# Mutating a minibinder against proteasome assembly chaperone 3

An aspartate set among the leucines of a helix marked the binding site on the target, proteasome assembly chaperone 3 from Mucoromycotina. A 69-residue minibinder lay against this helix, a neighboring helix and a long loop. All structures and effects here were computed, with each outcome decided by a model's assessment of the interface and none by experiment.

Target sequence: MTSNNEKFPVTNKQAARIVQGLHTEVLVSGFKDKIFVVVTQYGRIGSLINTTFDIPPNLARSPSTVPTTSKFLMNSAATELSDLYLLYAASVSRAIATSNPRESRPVVLGIALKDTGDIQKRKELYENIMEMIRDTIA

Starting binder: MIRFTVEGYPFLFTAENEEDLLEKAKELAALLERLLKKYGDFISPEEYQVLYEQMLASKKVVKILEERN

Predicted complex (target, then binder):
């Protein structure tokens, strides 16, 4: 994947895939003071969640298990999915930490998924999205 | 601002005061309990263990603070 943001020293990577019949898009943008991640099936940001690393990932037992704190910045009461979105936020931040154990910037996740309510479909979607995230940040 | 740790866990809890810390710890424990019950099989065993330990640490913060009054 190649992604260019020529205006500032900013990295920008993206991917898109059809998941369960739906266009699913992932964007990962690195800024000086934060990493911005979008996961969407609506073509818009949706809910915003800020995740901070409680300790530097390279000081955790492993970067994939670094403790994190997540909080909604916007739309925290929008859906029954709020707990699931918080899980995504934690998992995305740990995936970033695994890719770069010296990463210390907070991760801001914008997430908007079309949910069917079915737990197995939620699991399949989660697995697909995390695969896209890992591939995009690699 | 106060900073709080629980022996045996790597988590740092921060809050404006002890009342705020208690409220945040209760909320976090409840959230993690819900996440693990509903979505625990979505994540790796290693990530599950981190969330589980964080939940236990949060519950211990609550217990410690409630015992101080």
């Amino acid at each position: 994947m190649t992604s260019n943001n020529e205006k500032f020293p900013v990295t920008n990577k993206q991917a898109a895939r059809i998941v369960q019949g739906l266009h699913t898009e992932v964007l990962v943008s690195g800024f000086k003071d934060k990493i911005f991640v979008v996961v969407t099936q609506y073509g818009r940001i949706g809910s915003l969640i800020n995740t901070t690393f409680d300790i530097p990932p390279n000081l955790a037992r492993s970067p994939s298990t670094v403790p994190t704190t997540s909080k909604f910045l916007m739309n925290s009461a929008a859906t029954e999915l709020s707990d699931l979105y918080l899980l995504y936020a934690a998992s995305v931040s740990r995936a970033i930490a695994t890719s770069n154990p010296r990463e210390s910037r907070p991760v801001v996740l914008g997430i908007a998924l079309k949910d069917t309510g079915d737990i197995q479909k939620r699991k399949e979607l989660y697995e697909n999205i995390m695969e896209m995230i890992r591939d995009t940040i690699a | 601002m106060i900073r709080f740790t629980v022996e045996g866990y790597p988590f740092l809890f921060t809050a404006e005061n002890e009342e705020d810390l208690l409220e945040k710890a209760k909320e976090l424990a409840a959230l993690l309990e819900r996440l693990l019950k509903k979505y625990g099989d979505f994540i790796s065993p290693e990530e599950y263990q981190v969330l589980y330990e964080q939940m236990l640490a949060s519950k211990k913060v609550v217990k410690i603070l409630e015992e101080r009054n």

That aspartate, Asp83, faced the binder's first helix, as did target Leu84, Leu86 and Leu87. The binder's second helix reached target Thr65, Thr68, Ser91 and Arg94. Each step mutated the best binder so far, the current lead, and was compared with it.

## Step 1: Asparagine in place of Pro10, isoleucine in place of Thr14

With asparagine in place of Pro10 and isoleucine in place of Thr14, predicted binding was greatly reduced. Pro10, in a binder loop, had only grazed target Ile55 and Pro67, while Thr14, on the second strand, had no lasting contact. The variant could not be placed reliably, and neither mutation could be singled out.

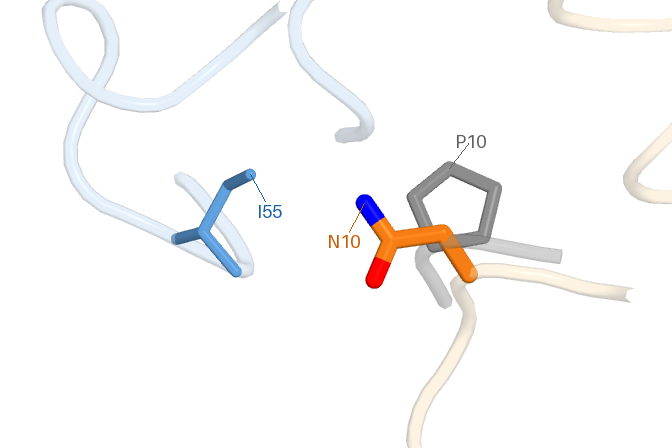
Asparagine (orange) in place of binder Pro10 (gray), with target Ile55 (blue). Here and below, any dashes link polar atoms that lie close in one sampled model; the text counts only contacts that most of the models share.

## Step 2: Histidine in place of Leu12

Histidine in place of Leu12 came out behind in the prediction. The leucine, in the same loop, had brushed target Asp54, and histidine found no consistent partner. So small a change in contacts did not explain the loss.

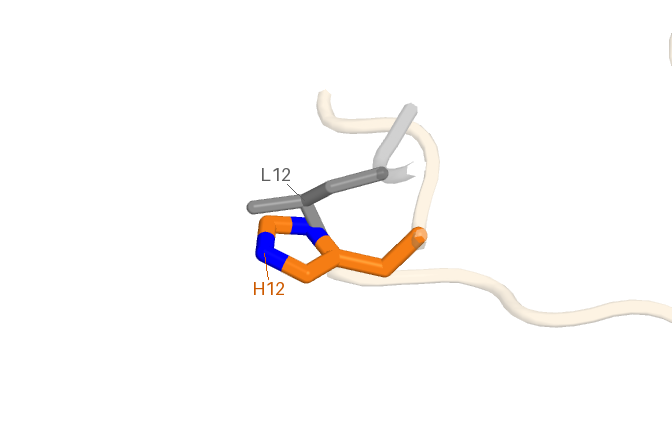
Histidine in place of binder Leu12, with no target residue near enough to show.

## Step 3: Phenylalanine in place of Arg34

Phenylalanine in place of Arg34 was predicted to destabilize the complex severely. Arg34, on the first helix, had formed a salt bridge with target Asp83, which an uncharged ring cannot do. Losing that pairing was a likely cause, although the variant's position was too uncertain to inspect.

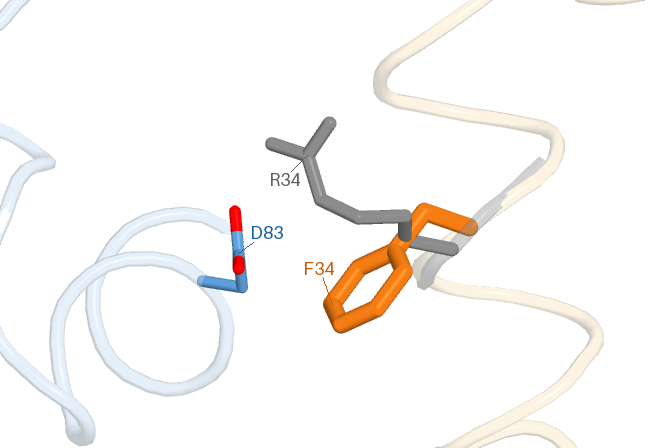
Phenylalanine in place of binder Arg34, with target Asp83.

## Step 4: Valine in place of Ile43

Valine in place of Ile43 greatly improved predicted binding and gave a new lead. From the loop between the binder's helices, both side chains rested against target Leu87 and Tyr126, so the contacts left the gain unexplained. Valine keeps the branched, hydrophobic shape with one carbon fewer and may simply have fitted better.

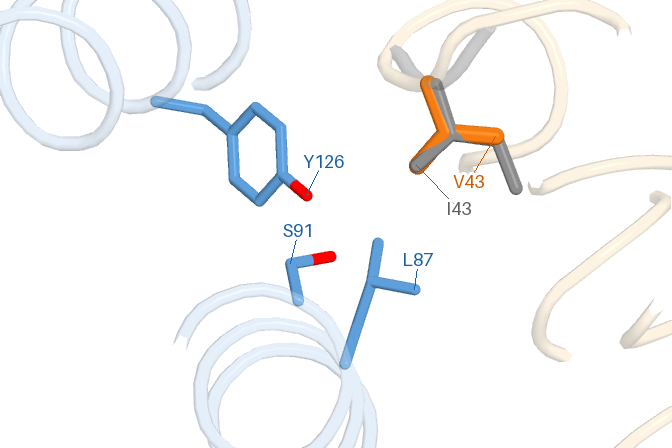
Valine in place of binder Ile43, with target Leu87, Ser91 and Tyr126.

## Step 5: Glutamine in place of Leu35

The predicted effect of glutamine in place of Leu35 was positive, and the mutation was kept. Leucine, on the first helix, had leaned on target Asp83. Glutamine preserved that contact, hydrogen-bonded to the aspartate's backbone and reached target Leu87, while binder Glu47 gained packing against target Arg94. An amide on a flexible stem may have suited this boundary between charged and hydrophobic surface.

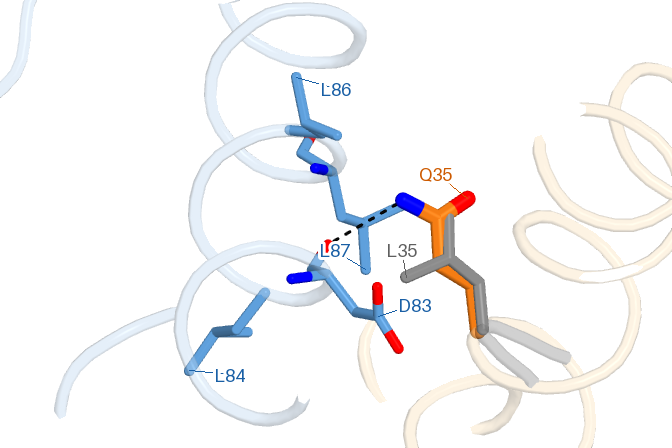
Glutamine in place of binder Leu35, with target Asp83, Leu84, Leu86 and Leu87.

## Step 6: Alanine in place of Phe11, lysine in place of Met55

Alanine in place of Phe11, together with lysine in place of Met55, came out ahead in the prediction, and both joined the current lead. Phe11 had lain against target Pro67. Alanine met target Asp54 instead, and binder Pro10 settled onto target Ile55, suggesting that the loop had reseated. Position 55, on the second helix, had no regular contact before or after, but the two mutations' contributions could not be separated.

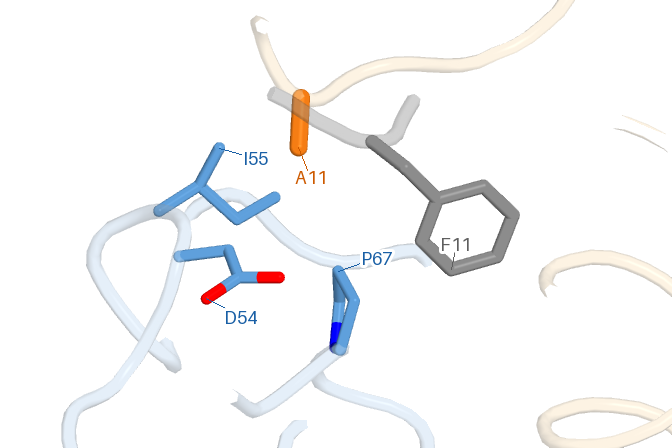
Alanine in place of binder Phe11, with target Asp54, Ile55 and Pro67.

## Step 7: Valine in place of Pro10, asparagine in place of Ala11

Valine in place of Pro10 and asparagine in place of Ala11 together reduced predicted binding. The loop's packing against target Ile55 and Asp54 faded to glancing contact. Losing proline's rigidity, enlarging the alanine or both may have unsettled it.

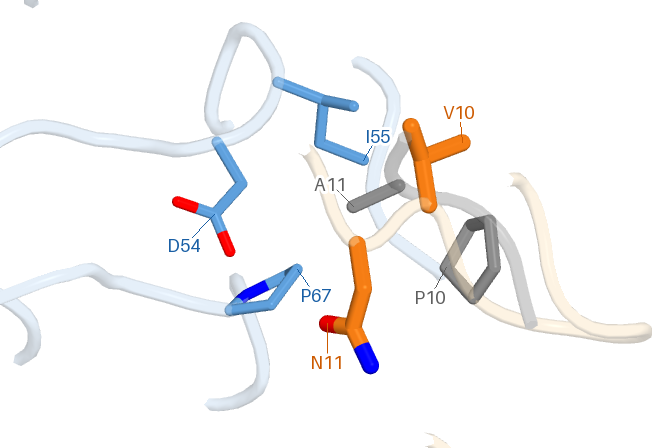
Valine in place of binder Pro10 and asparagine in place of Ala11, with target Asp54, Ile55 and Pro67.

## Step 8: Isoleucine in place of Gln35, alanine in place of Ser58

With isoleucine in place of Gln35 and alanine in place of Ser58, predicted binding was essentially unchanged. Isoleucine gave up the backbone hydrogen bond but still touched target Asp83 and Leu87. Position 58, on the second helix, had no stable contact either way. Unless the alanine masked a loss, reaching Leu87 was apparently enough without the bond.

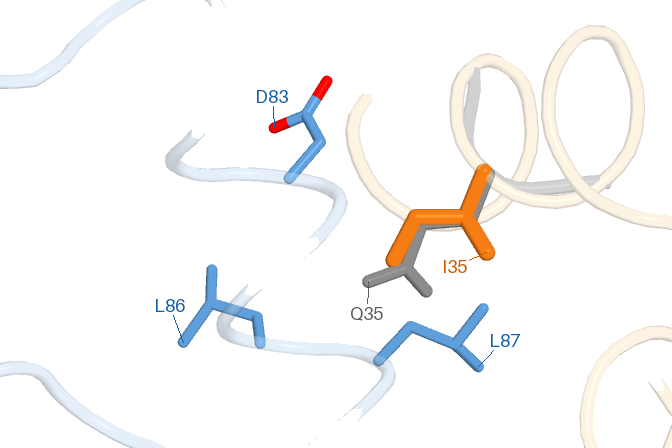
Isoleucine in place of binder Gln35, with target Asp83, Leu86 and Leu87.

## Step 9: Leucine in place of Glu47

Leucine in place of Glu47 had a strongly negative predicted effect. From the second helix, glutamate had made a hydrogen bond to target Ser91 and a salt bridge with target Arg94. Leucine can form neither, and the binder docked differently, with Leu47 against target Gln14, Glu25 and Leu27. The polar contacts had probably helped fix its orientation.

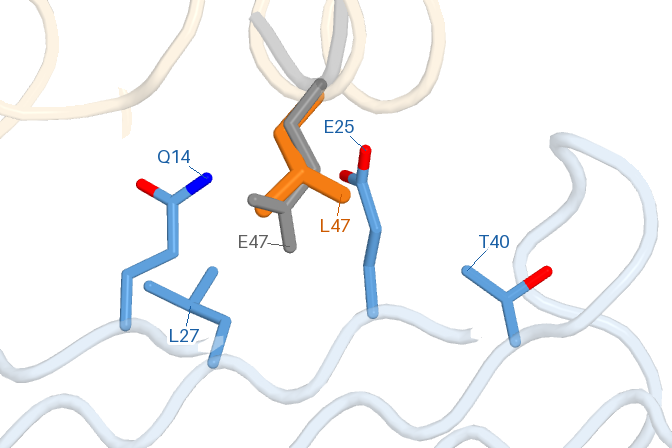
Leucine in place of binder Glu47, with the old binder laid onto the new pose beside target Gln14, Glu25, Leu27 and Thr40.

## Step 10: Glutamine in place of Val50

Glutamine in place of Val50 came out about level in the prediction, so valine stayed. Both residues, on the second helix, touched target Thr65. Glutamine traded packing against target Arg94 for a hydrogen bond to it, apparently an even exchange.

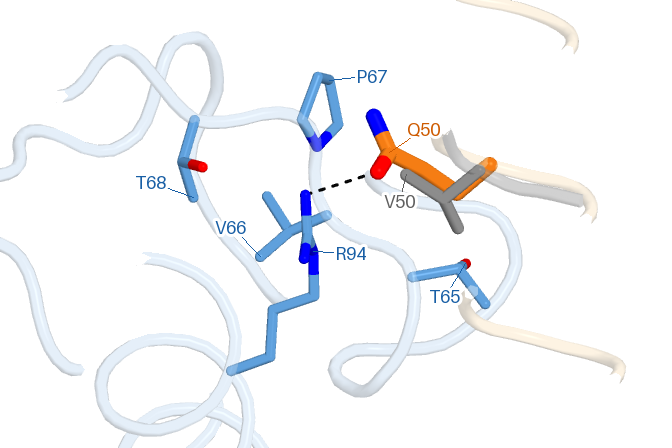
Glutamine in place of binder Val50, with target Thr65 through Thr68 and Arg94.

## Step 11: Glycine in place of Leu31

Glycine in place of Leu31 left predicted binding about the same and was not kept. The leucine, on the first helix, had covered target Asp83 and Leu86, whereas glycine only skimmed Asp83. That packing seemed to contribute little.

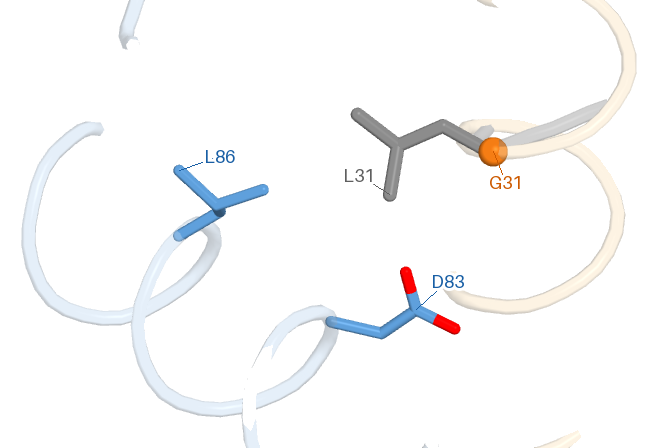
Glycine in place of binder Leu31, with target Asp83 and Leu86.

## Step 12: Asparagine in place of Gln35

For asparagine in place of Gln35, the predicted effect was roughly neutral, and glutamine remained. The shorter amide kept its packing and backbone hydrogen bond with target Asp83 but fell short of target Leu87. Binder Arg34 and Tyr39 also lost packing against Asp83. Taken with step 8, this suggested that either the bond or the Leu87 contact could suffice, and the original leucine had made neither.

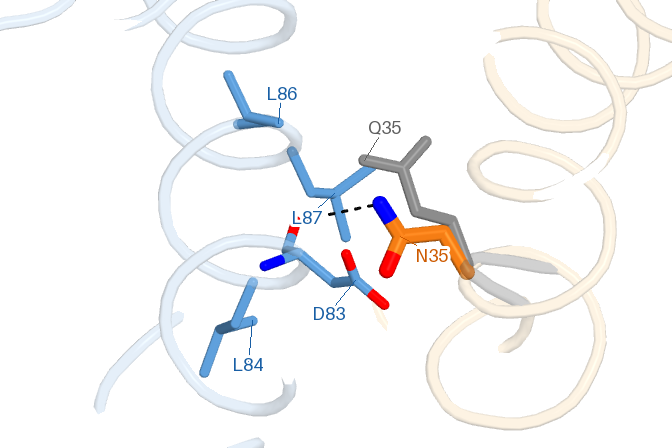
Asparagine in place of binder Gln35, with target Asp83, Leu84, Leu86 and Leu87.

## Step 13: Tyrosine in place of Ala11

Tyrosine in place of Ala11 was predicted to destabilize the complex. Like the original phenylalanine, it lay against target Pro67 instead of Asp54, and binder Pro10 lost its hold on target Ile55. This single mutation supported the idea that a small residue let the loop sit better.

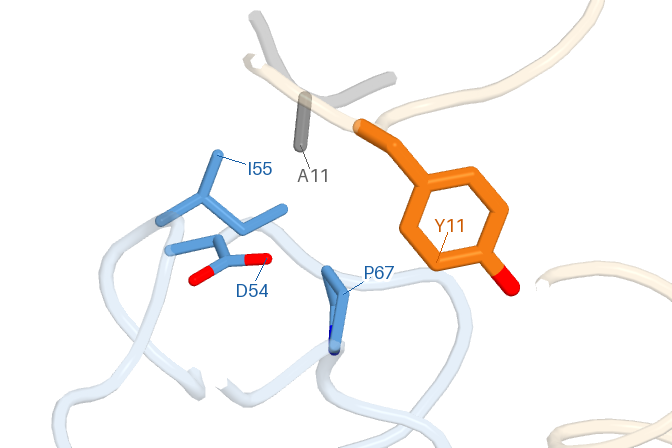
Tyrosine in place of binder Ala11, with target Asp54, Ile55 and Pro67.

## Step 14: Isoleucine in place of Leu31

Isoleucine in place of Leu31 made no clear difference to predicted binding and was set aside. It retained contact with target Leu86 and let go of Asp83. As with glycine, the position appeared tolerant.

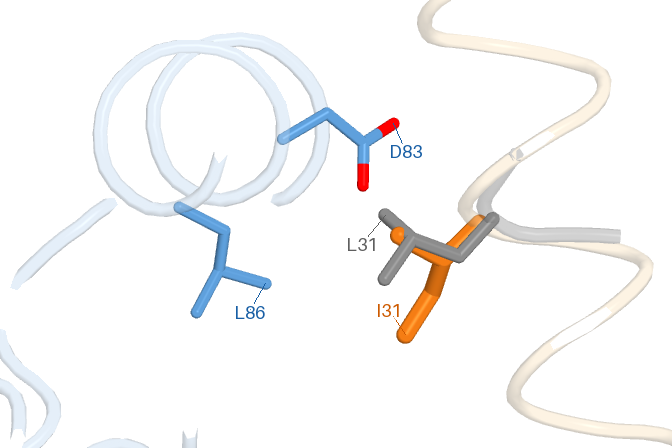
Isoleucine in place of binder Leu31, with target Asp83 and Leu86.

## Step 15: Glutamate in place of Pro10

With glutamate in place of Pro10, predicted binding was reduced. Glutamate still met target Ile55, but the neighboring contacts shifted: binder Leu12 took over from Ala11 at target Asp54, and binder Tyr9 reached target Pro67. Proline restricts the backbone and may have held the loop in a more favorable shape.

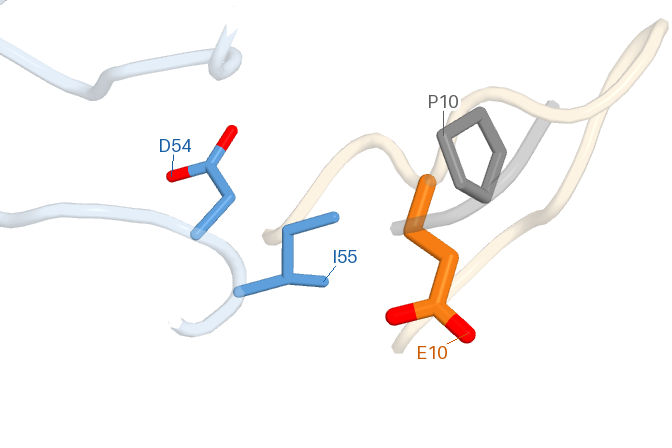
Glutamate in place of binder Pro10, with target Asp54 and Ile55.

## Step 16: Leucine in place of Phe42

Leucine in place of Phe42 fell behind the current lead in the prediction. At the end of the first helix, the ring had nestled among target Leu84, Ile119, Arg122, Lys123 and Tyr126, of which leucine reached only Tyr126. Binder Tyr39 lost target Ile119, and binder Asp41 swapped its salt bridge and packing with target Lys123 for a backbone hydrogen bond. Leucine probably underfilled the pocket, and new contacts from binder Tyr9 and Ala11 to target Pro67 did not compensate.

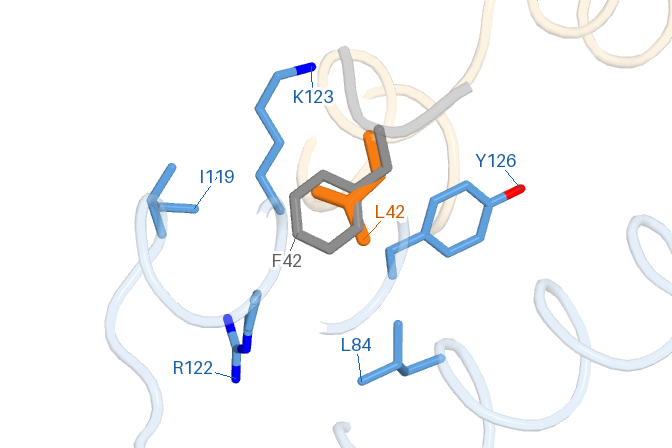
Leucine in place of binder Phe42, with target Leu84, Ile119, Arg122, Lys123 and Tyr126.

## Step 17: Asparagine in place of Pro10, phenylalanine in place of Ala11

Combining asparagine in place of Pro10 with phenylalanine in place of Ala11 had a negative predicted effect. Position 11 moved from target Asp54 back to Pro67, and asparagine made only faint contacts with target Ile55, Leu59, Ala60 and Pro67. Either mutation could have been responsible, since single changes at both positions had also fallen behind.

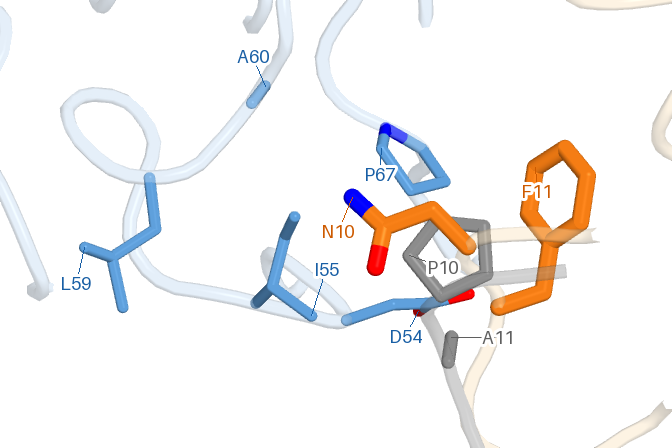
Asparagine in place of binder Pro10 and phenylalanine in place of Ala11, with target Asp54, Ile55, Leu59, Ala60 and Pro67.

## Step 18: Glutamine in place of Asp41, tyrosine in place of Gln54

Glutamine in place of Asp41 and tyrosine in place of Gln54 sharply reduced predicted binding. Asp41, on the first helix, had formed a salt bridge with target Lys123, and Gln54, on the second, had hydrogen-bonded to the backbone of target Thr68. No trustworthy arrangement of the complex emerged, and disrupting either polar contact might have been the cause.

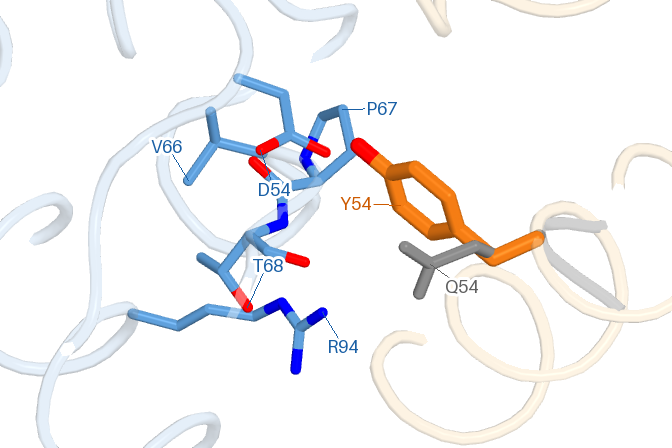
Tyrosine in place of binder Gln54, with the variant laid onto the earlier pose beside target Asp54, Val66, Pro67, Thr68 and Arg94.

## Step 19: Isoleucine in place of Val50

Isoleucine in place of Val50 left predicted binding effectively unchanged and was not adopted. It stayed against target Thr65 and touched Pro67 instead of Arg94. All three residues tried here reached Thr65, perhaps explaining the tolerance.

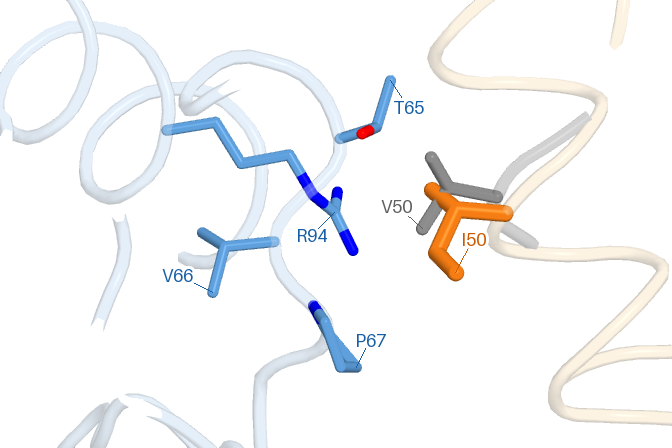
Isoleucine in place of binder Val50, with target Thr65, Val66, Pro67 and Arg94.

## The final design

The best design was the lead from step 6, which came out far ahead of the start in the prediction and had a confidently modelled interface. It carried alanine in place of Phe11, glutamine in place of Leu35, valine in place of Ile43 and lysine in place of Met55.

Final binder: MIRFTVEGYPALFTAENEEDLLEKAKELAALLERQLKKYGDFVSPEEYQVLYEQKLASKKVVKILEERN

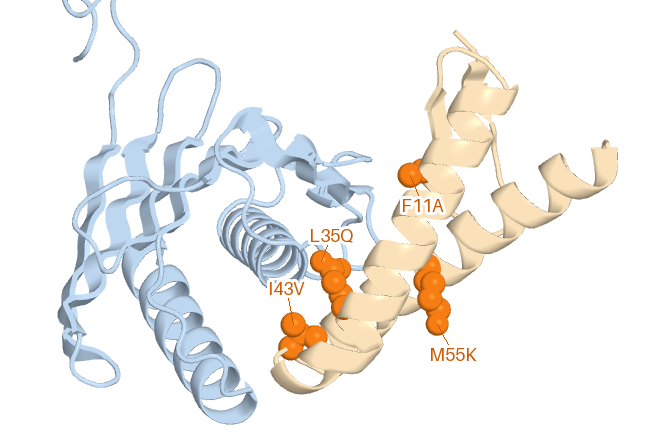
The final complex, with the target pale blue, the binder pale orange and the side chains that differ from the start as orange spheres.

## What the predictions favored against this target

The predictions favored a closely fitted hydrophobic center. Binder Phe42 filled the pocket between target Leu84 and Tyr126, flanked by Tyr39, which was never mutated, and a compact Val43 against target Leu87.

Around that center they favored complementary charges, with binder Arg34 facing target Asp83 and binder Glu47 facing target Ser91 and Arg94. Binder Asp41 and Gln54 also seemed worth keeping, though they were tested only together. Binder position 35 did best with a side chain that bonded to the backbone of target Asp83 or reached Leu87, and the loop facing target Asp54 and Ile55 did best with a rigid Pro10 and a small Ala11. Binder positions 31 and 50 accepted everything tried.

The binder changes to avoid, according to the predictions, were hydrophobic replacements for Arg34 or Glu47, leucine at 42, histidine at 12, bulk at 11 and the loss of Pro10.